Side-chain chemistry of a helical minibinder against the chromophore lyase CpcS/CpeS

The site on the cyanobacterial chromophore lyase CpcS/CpeS posed a problem of mixed chemistry. Its β-strands presented aromatic rings among polar groups and charges of both signs, so a binder had to cover nonpolar surface without stranding a charge or a hydrogen-bonding group. All structures and effects on binding described here are a prediction model's estimates, and none was measured.

Target: MQIAEFVEQSLGRWRSQRSGHNLAFQHFEEVRSTIDISARSNDDAEVLKLCQLHDVEPDSIASPFHMEWEGESDWDEDESPRGNCLLVPIPNSHDPSRGLLLRSQGYAETIPSVGRYVFTEEGMFVLATEYDRAAAEERIWFATENLRFRVSTIKTSNGTGILTASFASEVRSLSG

Starting binder: SEEERERQDLTQLYAMVSAAFYPVRGIPELREHLRAYLEHVAENPRKSERARRVARELLEEYFS

Predicted starting complex, target first:
């Protein structure tokens, strides 16, 4: 699977149930949310702004998309119930199974970030994003066209410890 | 609805076991999280009785 197929298959509305915890402190959370994923054109003003911020040539991008989520809190310690992120893939010209991913919001911070992605031979999307003191890794794969899984970890930047781990199942909303 | 929430909870429990323990989709980092999640569900009075029972059974089967 390559980035254009992955993005096309990701489009739509999803019901997500995510569980996560801080492994060092045993702090646990669970969030149910609705995720809306929509395509954006390469000419979109916000896509071009994100490219300019990172000195990326607009003709190198493929399949920009936007994610918007709204969660329902079950507990006082749940993460923020809504947010959004613009994502801009930049496929590697020599190896289309990998590339860069520009994001308007990072995992550890609400600032723009750049991740590196690769597709495994089995078709799993693997994304790594590095910050000053931490690294995030996310793995996404489809069990069917309407059911996908997401595993995320945040580690120290030297990679010696895992600070948090999370799992989500995401089911496509087929009505309406 | 509460029936739909129960179905979602049951689906999540079995999906996590499948992802954590099957080689094609097994992800070692999930085992620590899966144990913590199962314990959380088993003791959570806001989960249905069936969900709590299934969580205890999976804990016993996979982590005993």
């Amino acid at each position: 699977m390559q980035i254009a197929e992955f993005v096309e298959q990701s489009l739509g509305r999803w019901r997500s149930q995510r569980s996560g915890h801080n492994l060092a402190f045993q702090h646990f959370e669970e969030v149910r949310s609705t995720i809306d994923i929509s395509a954006r054109s390469n000419d979109d003003a916000e896509v071009l702004k994100l490219c300019q911020l990172h000195d990326v040539e607009p003709d190198s991008i493929a399949s920009p998309f936007h994610m918007e989520w709204e969660g329902e809190s079950d507990w006082d310690e749940d993460e923020s119930p809504r947010g959004n992120c613009l994502l801009v893939p930049i496929p590697n010209s020599h190896d289309p199974s990998r590339g860069l991913l520009l994001r308007s919001q990072g995992y550890a911070e609400t600032i723009p970030s750049v991740g590196r992605y690769v597709f495994t031979e089995e078709g799993m999307f693997v994304l790594a994003t590095e910050y000053d003191r931490a690294a995030a890794e996310e793995r996404i794969w489809f069990a069917t066209e309407n059911l996908r899984f997401r595993v995320s970890t945040i580690k120290t930047s030297n990679g010696t410890g895992i600070l948090t781990a999370s799992f989500a199942s995401e089911v496509r909303s087929l009505s309406g | 609805s509460e029936e739909e929430r129960e179905r979602q909870d049951l689906t999540q429990l079995y999906a996590m076991v499948s992802a954590a323990f099957y080689p094609v989709r097994g992800i070692p980092e999930l085992r620590e999280h899966l144990r913590a999640y199962l314990e959380h569900v088993a003791e959570n009075p806001r989960k249905s009785e069936r969900a709590r029972r299934v969580a205890r059974e999976l804990l016993e089967e996979y982590f005993s």

The 64-residue binder laid two helices across the site. Each mutant was made from the best design so far and compared with it. Edited positions always belong to the binder.

1. Ala36 to Arg gave a predicted gain and was carried forward. In the second helix, alanine had only grazed target His21 and Phe28, whereas arginine packed against both. Its long side chain presumably bridged the gap to these rings.

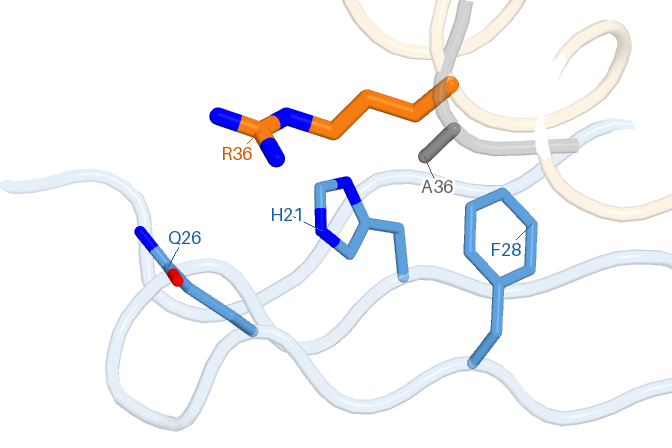
Ala36 to Arg beside target His21 and Phe28, with the old side chain gray, the new one orange and target residues blue. The close-ups each come from a single predicted structure, whose polar contacts are dashed; the discussion ignores those that don't recur across predictions.

2. Gln12 to Glu, Ala15 to Lys and His33 to Ser together ranked far lower, with no reliable binding pose. Gln12 had hydrogen-bonded to the target backbone at Gln17, Phe167 and Ser169, and glutamate lacks its donor group. Ala15 had lain against target Phe149, and His33 against Ser19, His21 and Phe28. Any of the edits could have been responsible.

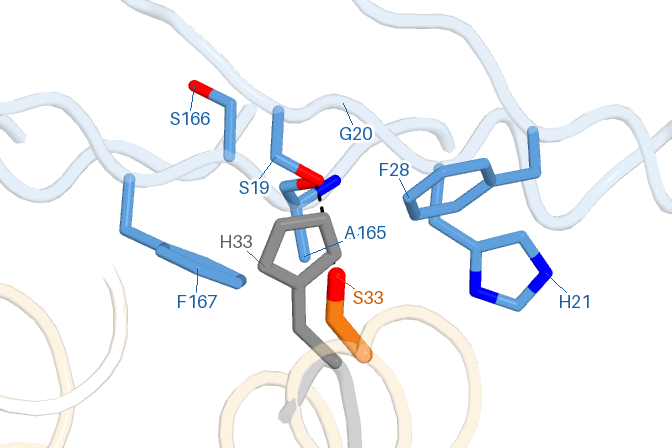
His33 to Ser with target Ser19, His21 and Phe28.

3. With Gln8 to Leu, Ala19 to Arg, Leu30 to Val and Tyr37 to Ala, predicted binding was reduced. Positions 8 and 37 lost hydrogen bonds to target Arg32 and Glu30, respectively. Arg19 gave up alanine's packing on target Trp141 and Phe167, and Val30 no longer reached Phe167. New contacts elsewhere apparently did not compensate.

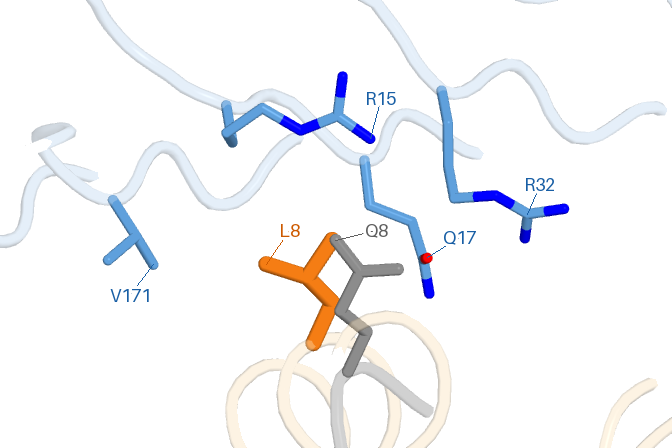
Gln8 to Leu with target Arg15, Gln17 and Arg32.

4. Arg5 to Glu, Ala15 to Tyr, Tyr37 to Met and His40 to Phe left predicted binding essentially unchanged, and were not kept. Glu5 removed a like-charge pairing with target Arg32, and Tyr15 reached target Leu147, but Met37 lost the hydrogen bond to target Glu30. Gains and losses may have cancelled.

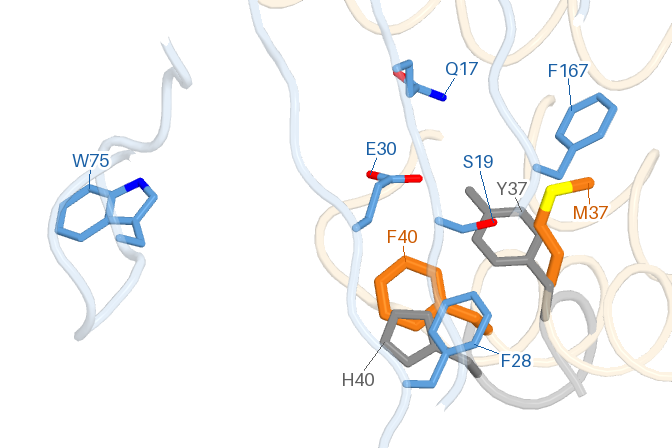
Tyr37 to Met and His40 to Phe with target Ser19, Phe28 and Glu30.

5. Asp9 to Glu, Met16 to Tyr, Arg36 to Gly and His40 to Lys were computed to be strongly unfavorable. The model could not place this mutant with confidence. The edits altered a salt bridge to target Arg32 and packing on target Phe167, His21 and Phe28 all at once.

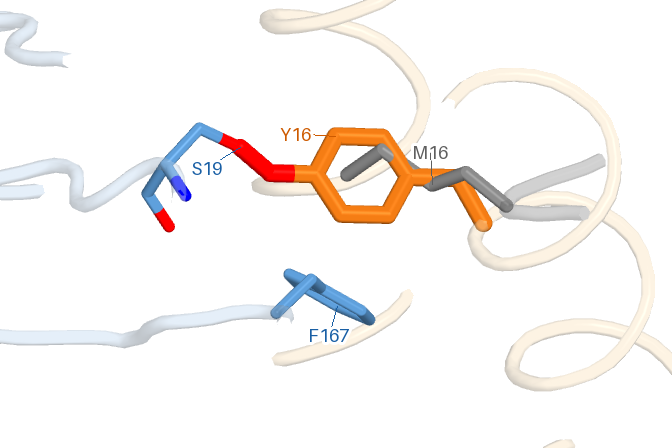
Met16 to Tyr with target Ser19 and Phe167.

6. Asp9 to Glu alone produced a large predicted loss. Aspartate, in the first helix, had hydrogen-bonded to target Gln17 and formed the salt bridge with target Arg32; glutamate held neither, and binder Gln12 also lost contacts. Since the charge was conserved, the extra methylene probably misplaced the carboxylate. This edit might have sufficed to explain the preceding mutant.

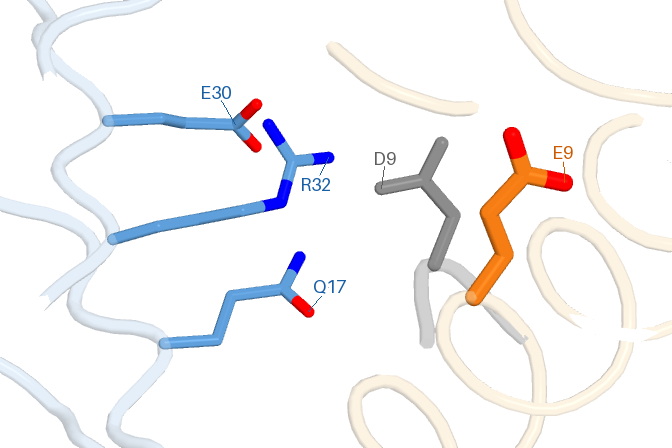
Asp9 to Glu with target Gln17, Glu30 and Arg32.

7. Ala15 to Met, Arg46 to Gln and Lys47 to Ile ranked much lower, and no dependable complex emerged. In the binder's loop, Arg46 had only brushed the target, but Lys47 had formed a salt bridge with target Glu30, which isoleucine cannot do. Crowding by Met15 seemed a less likely cause, since tyrosine had been accommodated there.

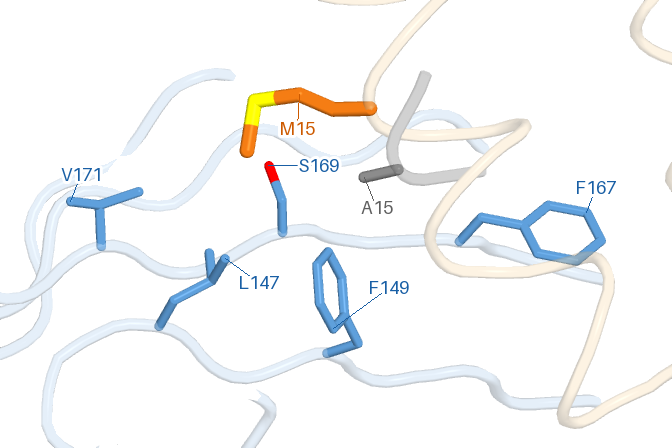
Ala15 to Met with target Leu147, Phe149 and Phe167.

8. Predicted binding fell sharply with Asp9 to Ser, Ala15 to Tyr and His33 to Tyr, leaving the pose uncertain. Serine removed the charge paired with target Arg32, while Tyr33 may have been too large for histidine's niche near target Gly20 and Ala165.

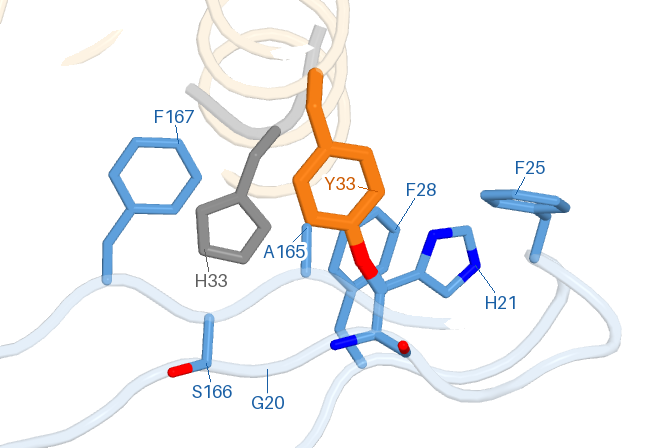
His33 to Tyr with target Gly20, His21, Phe28 and Ala165.

9. Gln8 to Met, Ala15 to Gly, Glu32 to Arg and Leu34 to Phe were computed to be favorable, and all were carried forward. Met8 traded a hydrogen bond to target Arg32 for packing along Arg15, Gln17 and Arg32. Phe34 reached target Phe167, where leucine had made no lasting contact. Gly15 touched the target only lightly, and binder position 32 stayed clear. The added packing plausibly helped, though no edit was isolated.

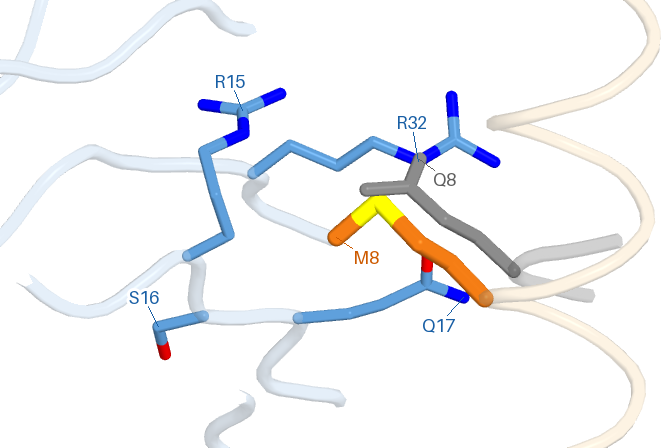
Gln8 to Met with target Arg15, Gln17 and Arg32.

10. Ser18 to Glu, Pro23 to Val and Leu30 to Glu improved predicted binding and were retained. Binder Glu30 exchanged packing on target Val151 for a salt bridge with Arg139, despite the nearby target Glu137, and binder Phe34 now covered Val151. Val23 kept proline's contact with target Trp141 and added Met124, while Glu18 made only glancing contact. The ion pair and the wider packing may both have contributed.

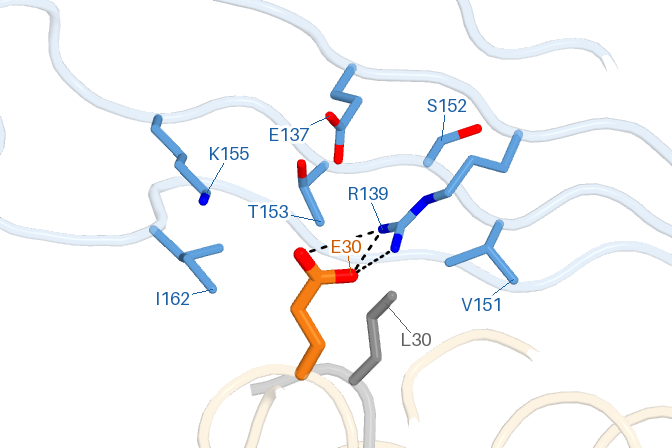
Leu30 to Glu with target Glu137, Arg139 and Thr153.

11. A large predicted loss followed Met16 to Ile, Val23 to Ala, Arg36 to Gly and Lys47 to Leu, and no trustworthy pose was found. The smaller residues presumably weakened packing on target Met124, Trp141 and His21, and Leu47 could not pair with target Glu30.

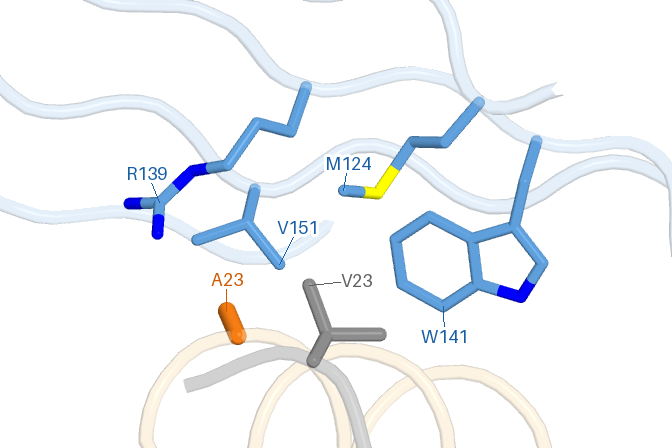
Val23 to Ala, overlaid on the earlier design's pose, with target Met124 and Trp141.

12. Met8 to Tyr, Gly15 to Leu, Glu29 to Tyr and Arg36 to Tyr ranked far lower. The binder shifted, with Tyr29 moving from target Ile162 to His21 and Phe167, and Tyr36 leaving His21 for Gln26 and Phe28. Binder Asp9 lost its hydrogen bond to target Gln17. The added bulk appeared to gain packing at the cost of the original alignment.

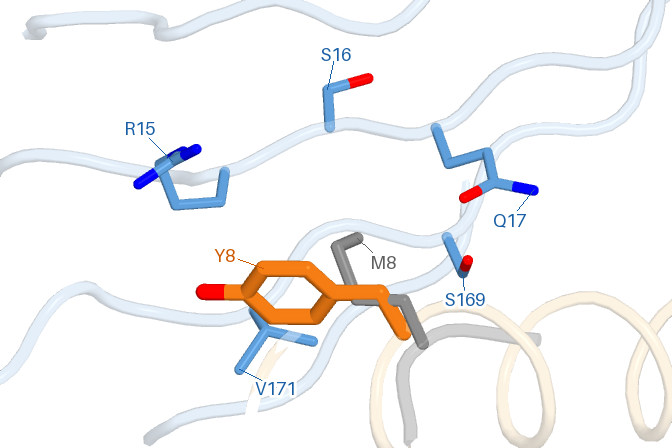
Met8 to Tyr with target Arg15, Gln17 and Val171.

13. Glu4 to Arg, Asp9 to Val, Met16 to Phe and Lys47 to Ile greatly reduced predicted binding, with no convincing placement. The mutant removed the binder's salt-bridge partners for target Arg15, Arg32 and Glu30, a likely cause, although Phe16 may also have fitted poorly against target Phe167.

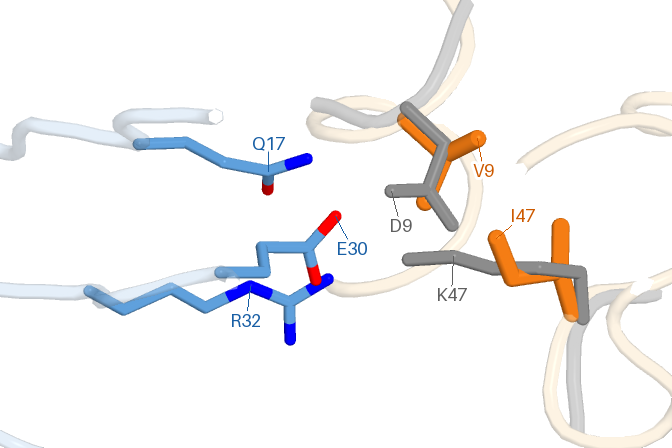
Lys47 to Ile and Asp9 to Val, overlaid on the earlier design's pose, with target Gln17, Glu30 and Arg32.

14. Gln12 to Leu, Glu30 to Phe, Arg46 to Ser and Lys47 to Leu were computed to be highly unfavorable, and the pose was unresolved. Leucine could not reproduce the hydrogen bonds from Gln12 to the target strands, and the edits removed the charges facing target Arg139 and Glu30.

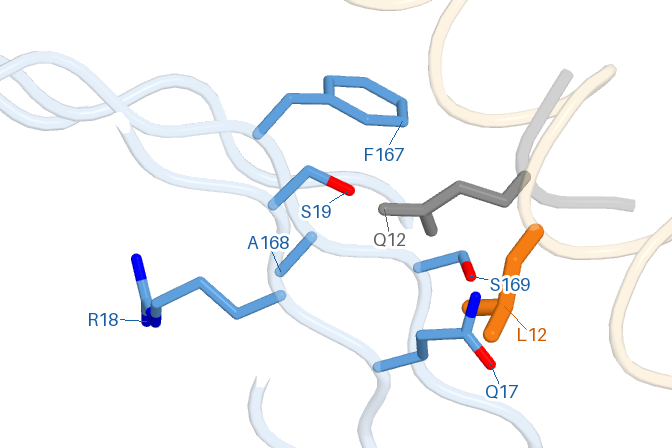
Gln12 to Leu, overlaid on the earlier design's pose, with target Gln17, Phe167 and Ser169.

15. Gln12 to Arg, Glu30 to Arg and Arg46 to Met brought a steep predicted loss without a credible complex. Arginine's side chain cannot both donate and accept hydrogen bonds as Gln12 could, and binder Arg30 would probably repel target Arg139. Arg46 had held no stable contact.

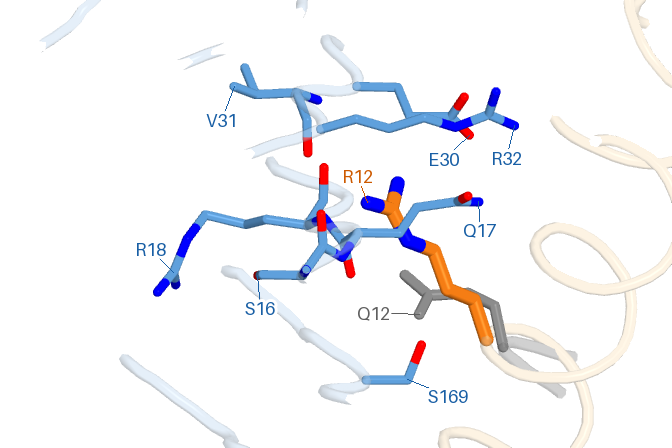
Gln12 to Arg, overlaid on the earlier design's pose, with target Gln17, Arg32 and Ser169.

16. Arg36 to Leu, by itself, ranked much lower. Arginine had packed on target His21, whereas leucine only skimmed His21 and Phe28. This agreed with a need for reach at this position, but so modest a change in contacts did not explain the size of the predicted loss.

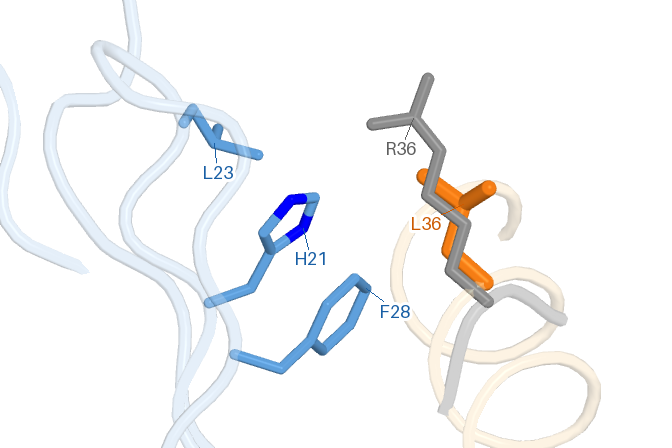
Arg36 to Leu with target His21, Leu23 and Phe28.

The best design overall was mutant 10, which included the edits of mutants 1 and 9. It ranked far higher than the starting binder, and its interface was predicted with confidence.

Final binder: SEEERERMDLTQLYGMVEAAFYVVRGIPEERRHFRRYLEHVAENPRKSERARRVARELLEEYFS

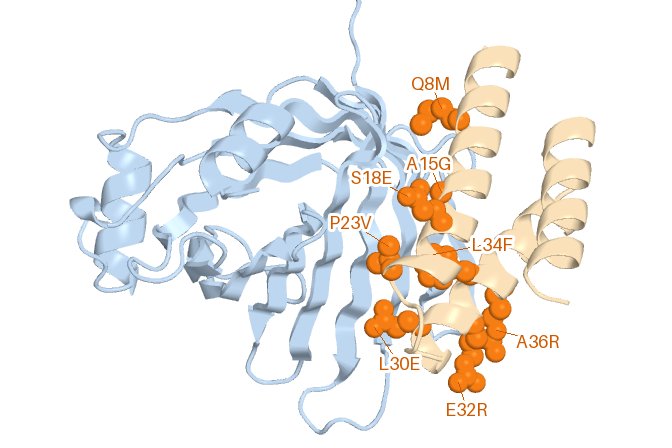
The final complex, with the target pale blue, the binder pale orange and side chains differing from the start as orange spheres.

The predictions favored precisely placed polar groups amid close packing. Single edits gave the firmest evidence: a short carboxylate at binder position 9, facing target Gln17 and Arg32, and arginine at position 36, against target His21. Combined edits suggested keeping the Gln12 amide against the target backbone, His33 near target Ala165, and Lys47 opposite target Glu30, and supported an acid at position 30 opposite target Arg139.

For packing, the favored design set Met16, Ala19, Phe34 and Tyr37 on target Phe167, Val23 on Met124 and Trp141, and Met8 along Arg15 and Gln17. The predictions argued against lengthening Asp9 or shortening Arg36 and, less conclusively, against replacing salt-bridge partners with hydrophobic residues or adding several bulky side chains at once.